# Side-chain replacements in a minibinder against a MerR-type helix-turn-helix protein

Target, an HTH merR-type domain-containing protein: MLTLEKYYIDYVAEICNISKSRLRFYEKKEILKFIERDSNNKRLYSKDDIEMIKFIKCLSTLNMTLKEIKKNTNMLYEKKTDVKTILTLHLEVLNTKKASLTKQINILEKELKQI

Starting design, a 94-residue minibinder: NEEEEEDELLAKLLKENGSSKPDDELTFEEVAKIASSAAEKFAAAGASGEGAAKRRKFAEQYRKEWKEEFEKGMTDAEKELHNLQLSSSSSSSQ

Modelled complex:
Amino acid sequence: MLTLEKYYIDYVAEICNISKSRLRFYEKKEILKFIERDSNNKRLYSKDDIEMIKFIKCLSTLNMTLKEIKKNTNMLYEKKTDVKTILTLHLEVLNTKKASLTKQINILEKELKQI
Amino acid sequence: NEEEEEDELLAKLLKENGSSKPDDELTFEEVAKIASSAAEKFAAAGASGEGAAKRRKFAEQYRKEWKEEFEKGMTDAEKELHNLQLSSSSSSSQ
Repeated sequence: MLTLEKYYIDYVAEICNISKSRLRFYEKKEILKFIERDSNNKRLYSKDDIEMIKFIKCLSTLNMTLKEIKKNTNMLYEKKTDVKTILTLHLEVLNTKKASLTKQINILEKELKQI
Repeated sequence: NEEEEEDELLAKLLKENGSSKPDDELTFEEVAKIASSAAEKFAAAGASGEGAAKRRKFAEQYRKEWKEEFEKGMTDAEKELHNLQLSSSSSSSQ
């Protein structure tokens, strides 16, 4: 018999500091996958599931779209990437956005000084 | 059940109020804003009785749980990333 511990949604929501409705949303969008169910159809989360949830929450704060998050979690489930690679590639995306915003701000600042 | 009804209502509200692009091209922050705004309008449209109380509770749930949780998560993002413990894929290669 395996000795891996499983956790119900109330506990997971508490320790990850995330609402149950947000957890259900990520599962419905197939961002969070392979969540087991007990005989009463209640979600059973593993320790690995909890770590994935924490990572999904972090990716959300890093301004990824749901589509980008889903692509990255699928690649993690398939063992085709790792956390460092995901964050490194997204840092480049954010740096490109920063450069564009800086240019836009400079254009506007120059125009406002002349009116 | 109640959870399924909540999830279905959210999907309906997002569809009705997230018209400019597909849901999967939104960030979670955008989803939370749309859901909160749509739920407020939903609550205002039904201004009487038990249905009004249920709609108010629903709107407050998305304002409080999704929007405020997200903003708190942004404050703590550096700490959360530092403490992340995803398993290495190389541990089973031998």

The target site combined basic residues (Arg22, Arg24, Lys29, Lys57), a hydrophobic patch (Phe25, Leu66) and small polar side chains (Ser19, Ser21, Ser60, Thr61). The binder met it with three helices and the loop after helix 1. All structures and effects on binding were computed, so they are informed guesses rather than measurements.

Each variant was made from the running best, initially the starting design, and compared with it. Replacements always refer to the binder.

## Gln61→Tyr and Met74→Tyr

In binder helix 3, Gln61 had no steady partner and Met74 lay against target Thr61. Tyrosines at both positions were predicted to weaken binding. Tyr61 hydrogen-bonded to target Ser21 and Tyr74 still met target Thr61, but binder Glu80 lost its salt bridge to target Lys57. The rings may have disturbed the helix's fit.

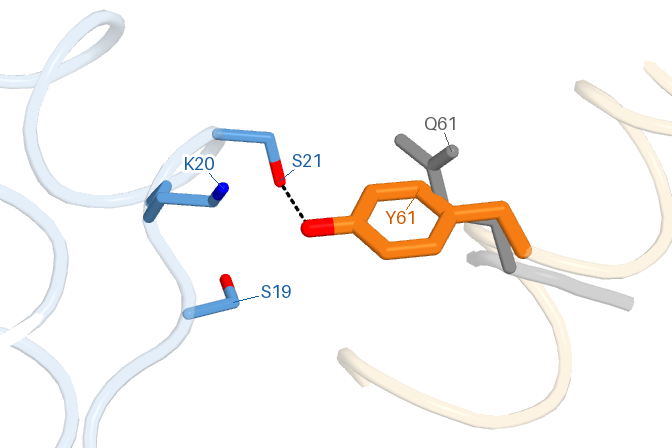
Gln61→Tyr near target Ser19, Lys20 and Ser21, with the old side chain gray, the new one orange and target residues blue. These views use one predicted model apiece and draw its polar contacts as dashes; a bond that most other predictions lack is treated as absent in the text.

## Asp7→Pro, Leu26→Tyr and Lys72→Arg

Binder Asp7 formed a salt bridge with target Arg24, Leu26 shared a backbone hydrogen bond with target Leu66, and Lys72 grazed target Asn17. Computed binding fell sharply. No reliable pose emerged; proline may have disrupted helix 1 while also removing a useful charge.

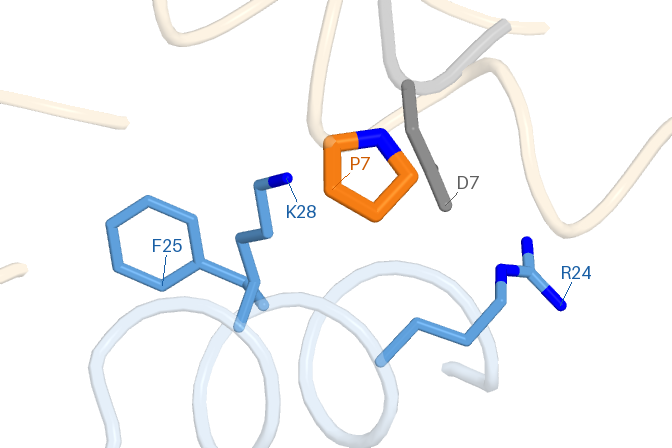
Asp7→Pro with target Arg24, Phe25 and Lys28.

## Glu3→Asp, Phe28→Asp and Glu65→Thr

Binder Glu3 paired with target Arg24, Phe28 in helix 2 rested on target Arg22 and Tyr26, and Glu65 touched target Ser19. The variant was expected to be a weaker binder. Asp3 and Thr65 kept those partners, and Asp28 formed a salt bridge with target Arg22. However, the pose shifted and binder Val31 left target Phe25, suggesting that polar contacts compensated poorly for hydrophobic packing.

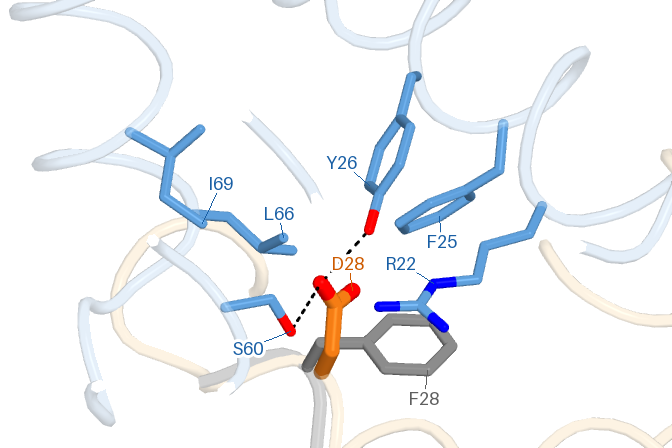
Phe28→Asp among target Arg22, Phe25, Tyr26 and Ser60.

## Glu3→Asp, Leu26→Ser and Leu84→Glu

Binder Glu3 engaged target Arg24, Leu26 held the backbone of target Leu66, and Leu84 lay against target Lys54 and Phe55. These replacements were expected to reduce affinity. The binder adopted a different pose in which none of the new residues made steady contact, perhaps because the leucines' nonpolar bulk was gone.

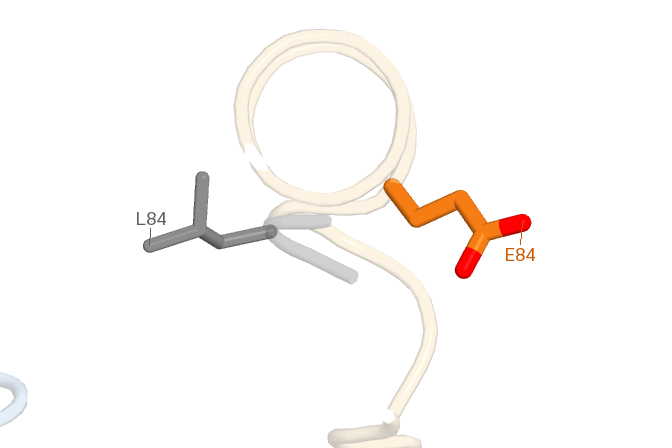
Leu84→Glu, with the earlier binder superimposed on the variant's pose.

## Thr27→Ile, Val31→Met and Glu69→Ile

Binder Thr27 touched target Asn63 and Thr65, Val31 met target Phe25, and Glu69 hydrogen-bonded to the backbone and side chain of target Ser19. Predicted binding weakened greatly, and the binder could not be placed with confidence. Isoleucine's side chain cannot make those hydrogen bonds, which is one plausible cause.

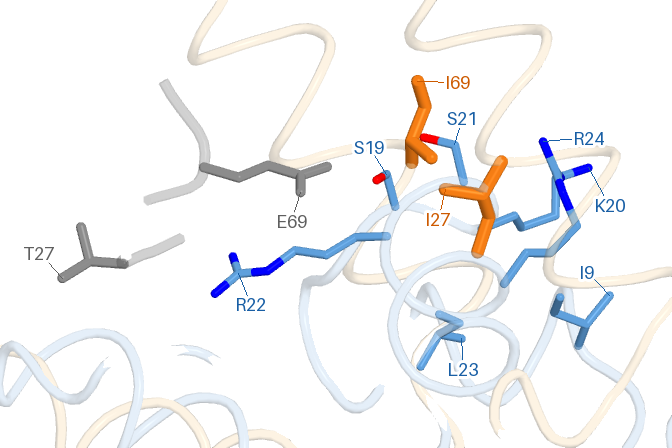
Glu69→Ile and Thr27→Ile overlaid on the earlier pose, with target residues including Ser19, Ser21 and Arg22.

## Tyr62→Ile, Trp66→Met and Gln85→Glu

Binder Tyr62 had no steady contact, Trp66 spanned target Ser19, Ser21, Arg22 and Phe25, and the Gln85 backbone bonded to target Glu51. Computed binding stayed about the same, and the variant was not kept. In a shifted pose, Met66 met target Ser21, Ile62 grazed it and Glu85 was unengaged. A new salt bridge from binder Asp7 to target Arg43 may have offset the lost contacts.

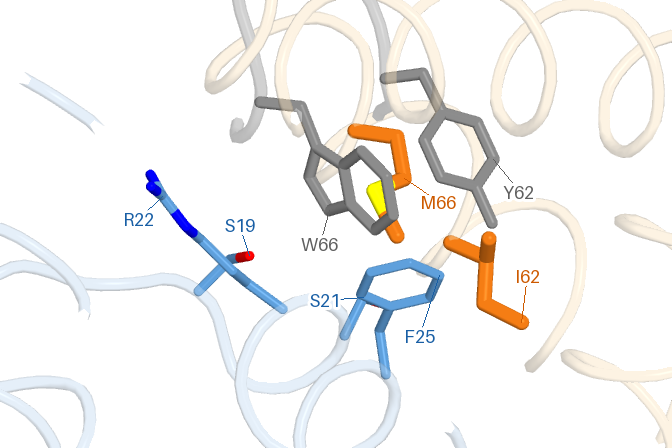
Trp66→Met and Tyr62→Ile beside target Ser19, Ser21, Arg22 and Phe25.

## Asp7→Tyr and Glu65→Leu

The binder acids replaced here contacted target Arg24 and Ser19, respectively. A much weaker binder was expected. With no dependable pose to inspect, a reasonable guess is that losing negative charge hurt against this basic surface.

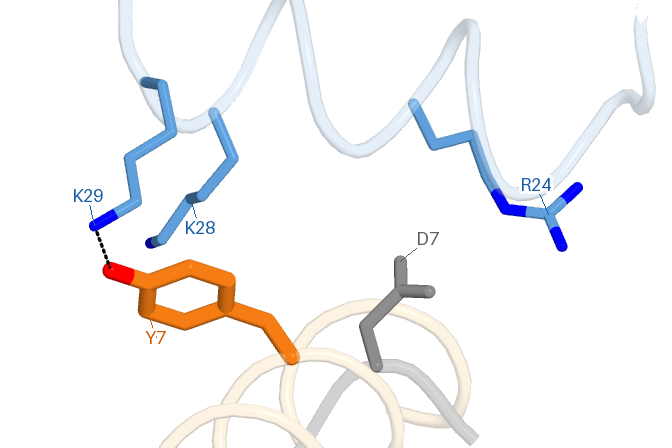
Asp7→Tyr with target Arg24, Lys28 and Lys29.

## Leu26→Gln and Glu69→Gln

Binder Leu26 and Glu69 hydrogen-bonded to target Leu66 and Ser19, respectively. With glutamine at both positions, computed binding went far down. The binder docked differently, and neither glutamine held a steady contact. Glutamine resembles glutamate but is neutral, so charge may have mattered, although losing the leucine could equally be responsible.

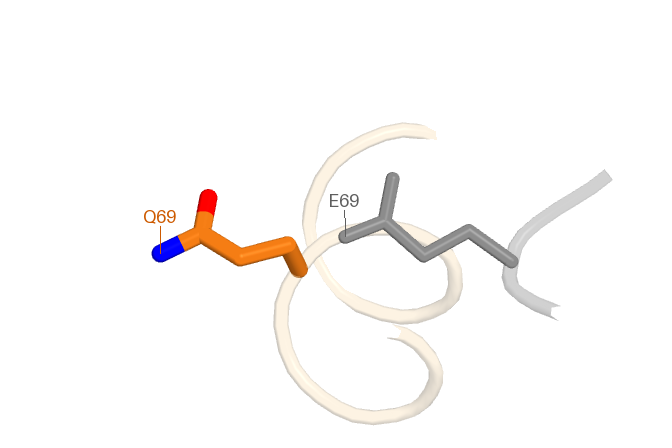
Glu69→Gln, with the earlier binder superimposed on the variant's pose.

## Glu6→Tyr, Asp24→Gly and Glu69→Tyr

Binder Glu6 paired with target Arg24, Asp24 bonded backbone to backbone with target Lys67, and Glu69 held target Ser19. The combination was predicted to weaken binding. Tyr6 found no steady partner, while Gly24 made backbone bonds to target Leu66 and Lys67. Tyr69 leaned on target Arg22 without the glutamate's hydrogen bonds, a likely cost.

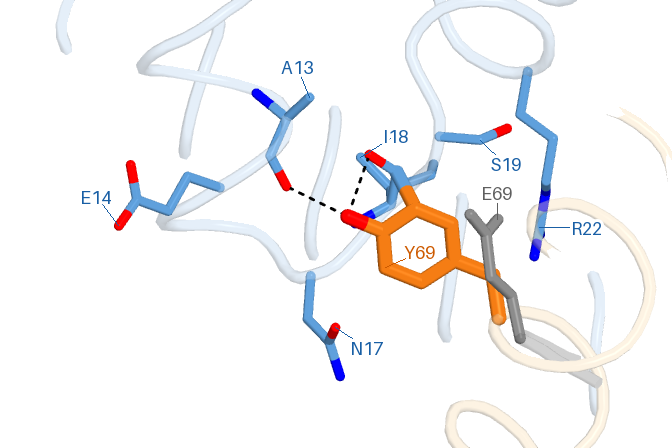
Glu69→Tyr near target Asn17, Ile18, Ser19 and Arg22.

## Asp7→Tyr and Trp66→Gln

Binder Asp7 paired with target Arg24, while Trp66 covered target Ser21, Arg22 and Phe25. Expected affinity dropped steeply, and no trustworthy pose remained. Tyr7 had now appeared in two large losses, which cast suspicion on it without isolating it.

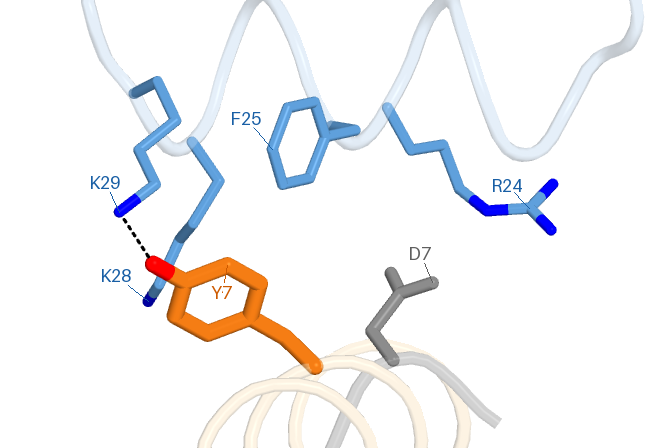
Asp7→Tyr with target Arg24, Phe25, Lys28 and Lys29.

## Glu6→Met and Asp23→Glu

Binder Glu6 and Asp23 formed salt bridges with target Arg24 and Lys29, respectively. The replacements were predicted to strengthen binding, and this variant became the running best. Met6 made no steady contact, whereas Glu23 kept the salt bridge and also lay against target Lys29, probably helped by its extra methylene. Binder Leu14 reached target Phe25 and binder Phe28 reached target Ser60. Either replacement could have produced the gain.

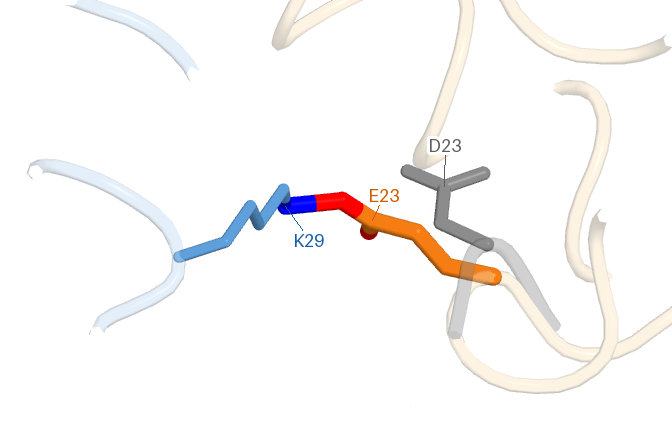
Asp23→Glu beside target Lys29.

## Glu25→Lys and Phe28→Ala

Binder Glu25 only brushed target Thr65, while Phe28 sat against target Arg22 and Ser60. Computed binding went down. Lys25 remained peripheral, and Ala28 reached only target Ser60. Losing the ring probably left a gap, though the added positive charge may also have hurt.

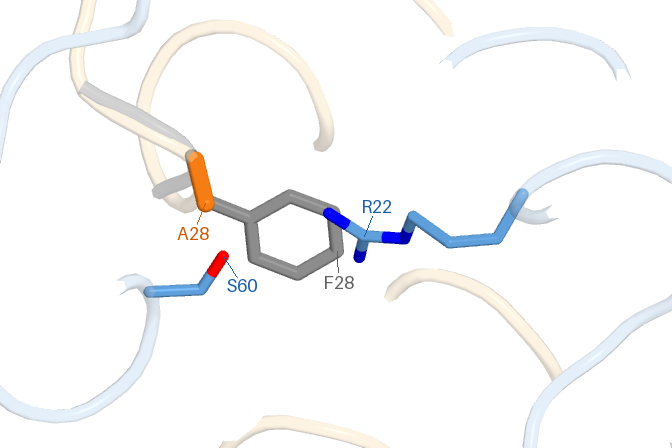
Phe28→Ala with target Arg22 and Ser60.

## Glu3→Thr, Asp7→Leu and Gly73→Asp

Binder Glu3 paired with target Lys20 and Arg24, Asp7 shared that arginine, and Gly73 grazed target Thr61. The variant was expected to bind more weakly. Asp73 formed salt bridges with target Arg22 and Lys57, but Thr3 and Leu7 were unengaged. Losing the helix 1 salt bridges apparently outweighed the new ones.

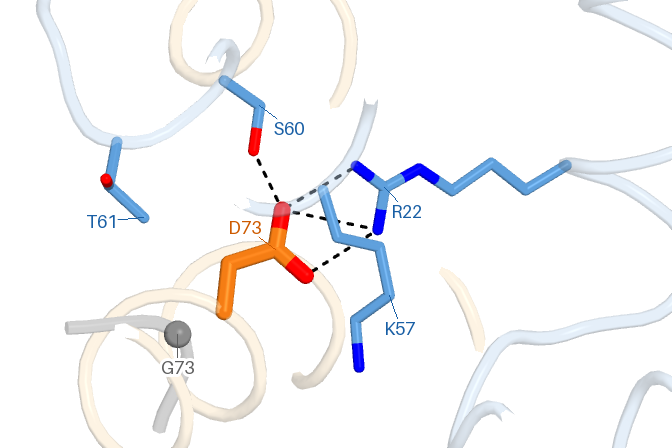
Gly73→Asp among target Arg22, Lys57, Ser60 and Thr61.

## Leu14→Trp and Glu80→Gln

Binder Leu14 touched target Phe25, and Glu80 touched target Cys58. The pair was predicted to weaken binding severely. The pose was too uncertain to explain this, though tryptophan may have been too bulky beside target Phe25.

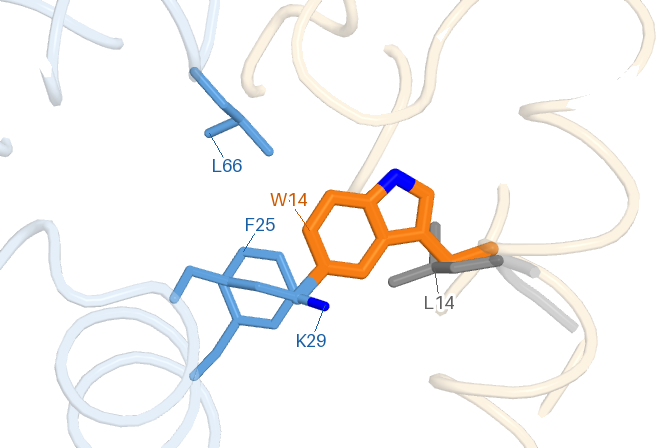
Leu14→Trp with target Phe25, Lys29 and Leu66.

## Glu23→Asp, Val31→Leu and Glu40→Lys

Binder Glu23 engaged target Lys29, Val31 met target Phe25 and Leu66, and Glu40 had no steady partner. Predicted affinity declined. Asp23 kept only the salt bridge, Leu31 lost target Leu66, and Lys40 stayed unengaged. This fitted a preference for glutamate's reach and valine's shape, without separating them from the charge reversal.

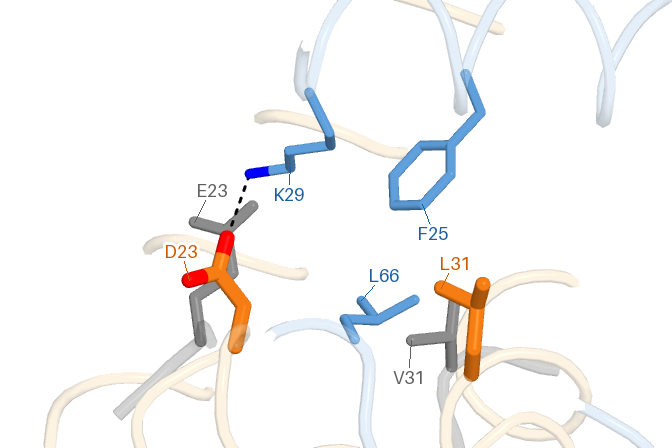
Val31→Leu and Glu23→Asp near target Phe25, Lys29 and Leu66.

## Glu65→Asp, Glu69→Asp and Gly73→Thr

Binder Glu65 touched target Ser19, Glu69 engaged target Ile18, Ser19 and Arg22, and Gly73 skimmed target Thr61. Computed binding went up, making this the running best. Asp65 only brushed target Ser19, but Asp69 preserved the hydrogen bonds and salt bridge while also packing against target Arg22. Thr73 hydrogen-bonded to that arginine and touched target Lys57. Together, the shorter acids and added side chain may have seated helix 3 more snugly.

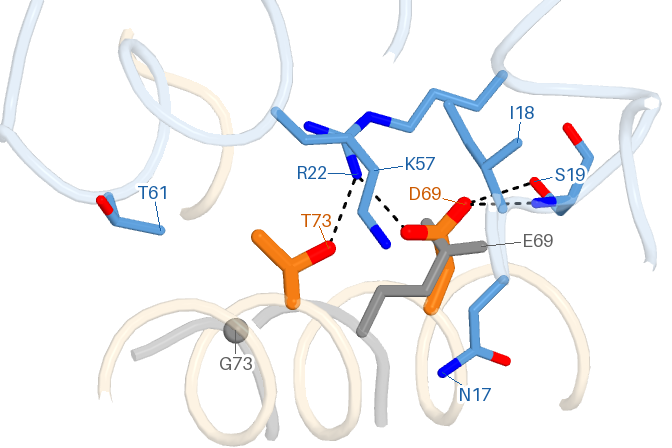
Glu69→Asp and Gly73→Thr with target Ile18, Ser19, Arg22 and Lys57.

## Leu26→Arg, Asp65→Glu and Lys72→Glu

Binder Leu26 bonded to the backbone of target Leu66, Asp65 grazed target Ser19, and Lys72 rested on target Asn17. These replacements were expected to reduce affinity greatly. Yet Arg26 kept the backbone bond, Glu65 remained marginal, and Glu72 added a hydrogen bond to target Asn17. Binder Ala77 left target Thr61, but the contacts hardly explained so large a loss.

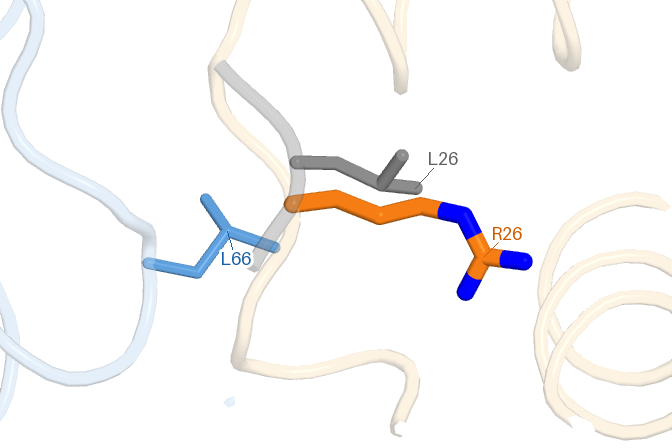
Leu26→Arg beside target Leu66.

## Asp24→Glu and Thr27→Arg

In the binder loop, Asp24 held target Lys67 and Thr27 touched target Asn63. Weaker binding was predicted. Glu24 preserved the contacts and Arg27 bonded to the backbone of target Asn63, but binder Asp69 lost its salt bridge to target Arg22. The loop changes may have unsettled the fit elsewhere.

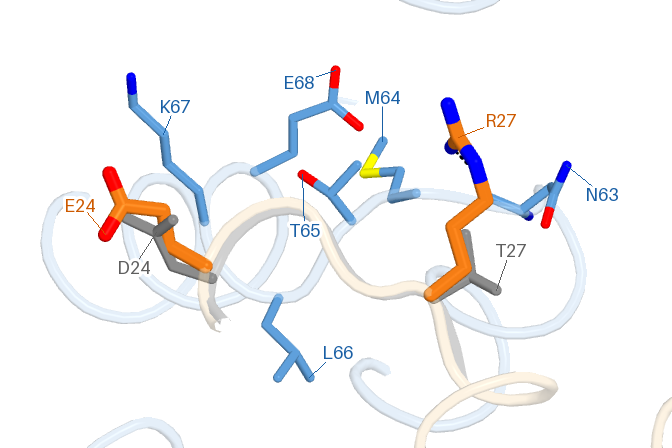
Asp24→Glu and Thr27→Arg along target Asn63 through Glu68.

## Glu8→Ala, Leu26→Arg and Lys57→Arg

Glu8 and the binder's own Lys57 had no steady target contact, while Leu26 made its backbone bond with target Leu66. Computed binding fell heavily. Arg26 retained that bond and the other new residues stayed unengaged, so the contacts offered no explanation. Both Arg26 variants fared badly, hinting that leucine helped shape the loop.

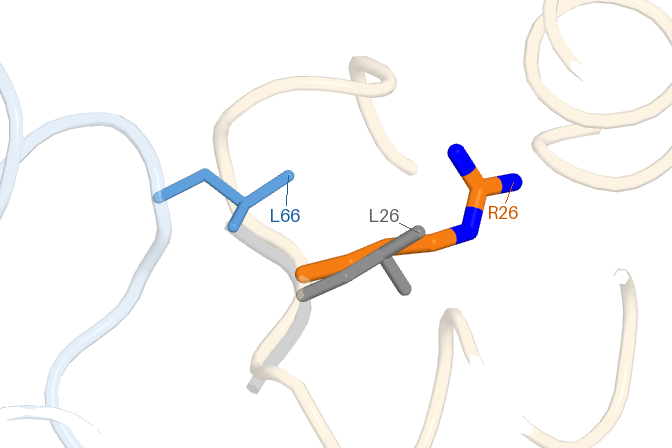
Leu26→Arg next to target Leu66.

## The final design and what the target favors

The overall best carried Glu6→Met, Asp23→Glu, Glu65→Asp, Glu69→Asp and Gly73→Thr. It was expected to be a far stronger binder than the starting design, and its interface was predicted with confidence.

Final design: NEEEEMDELLAKLLKENGSSKPEDELTFEEVAKIASSAAEKFAAAGASGEGAAKRRKFAEQYRKDWKEDFEKTMTDAEKELHNLQLSSSSSSSQ

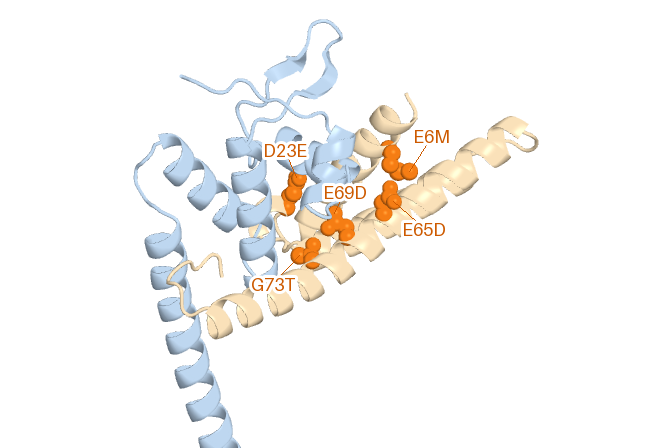
The final complex, with the target pale blue, the binder pale orange and side chains that differ from the start as orange spheres.

Because no replacement was tested alone, preferences at single positions remain inferences. The predictions favored acids facing the target's basic residues: binder Glu3 and Asp7 at target Arg24, Glu23 at target Lys29, and Asp69 at target Ser19 and Arg22, supported by a small hydrogen-bonding side chain, binder Thr73.

They also favored moderately sized aliphatic residues (binder Leu10, Leu14 and Val31) around target Phe25, and an aromatic ring, binder Phe28, against target Arg22. In the binder loop, Asp24 and Leu26 paired with the backbone of target Lys67 and Leu66. Binder Trp66 covered target Ser21, Arg22 and Phe25, though methionine was tolerated there in one combination.

The predictions argued against removing the charge at binder positions 7 or 69, losing the ring at 28, enlarging 14 or 31, or exchanging Leu26 for a polar or charged residue. New polar contacts generally did not improve computed binding when these anchors were given up.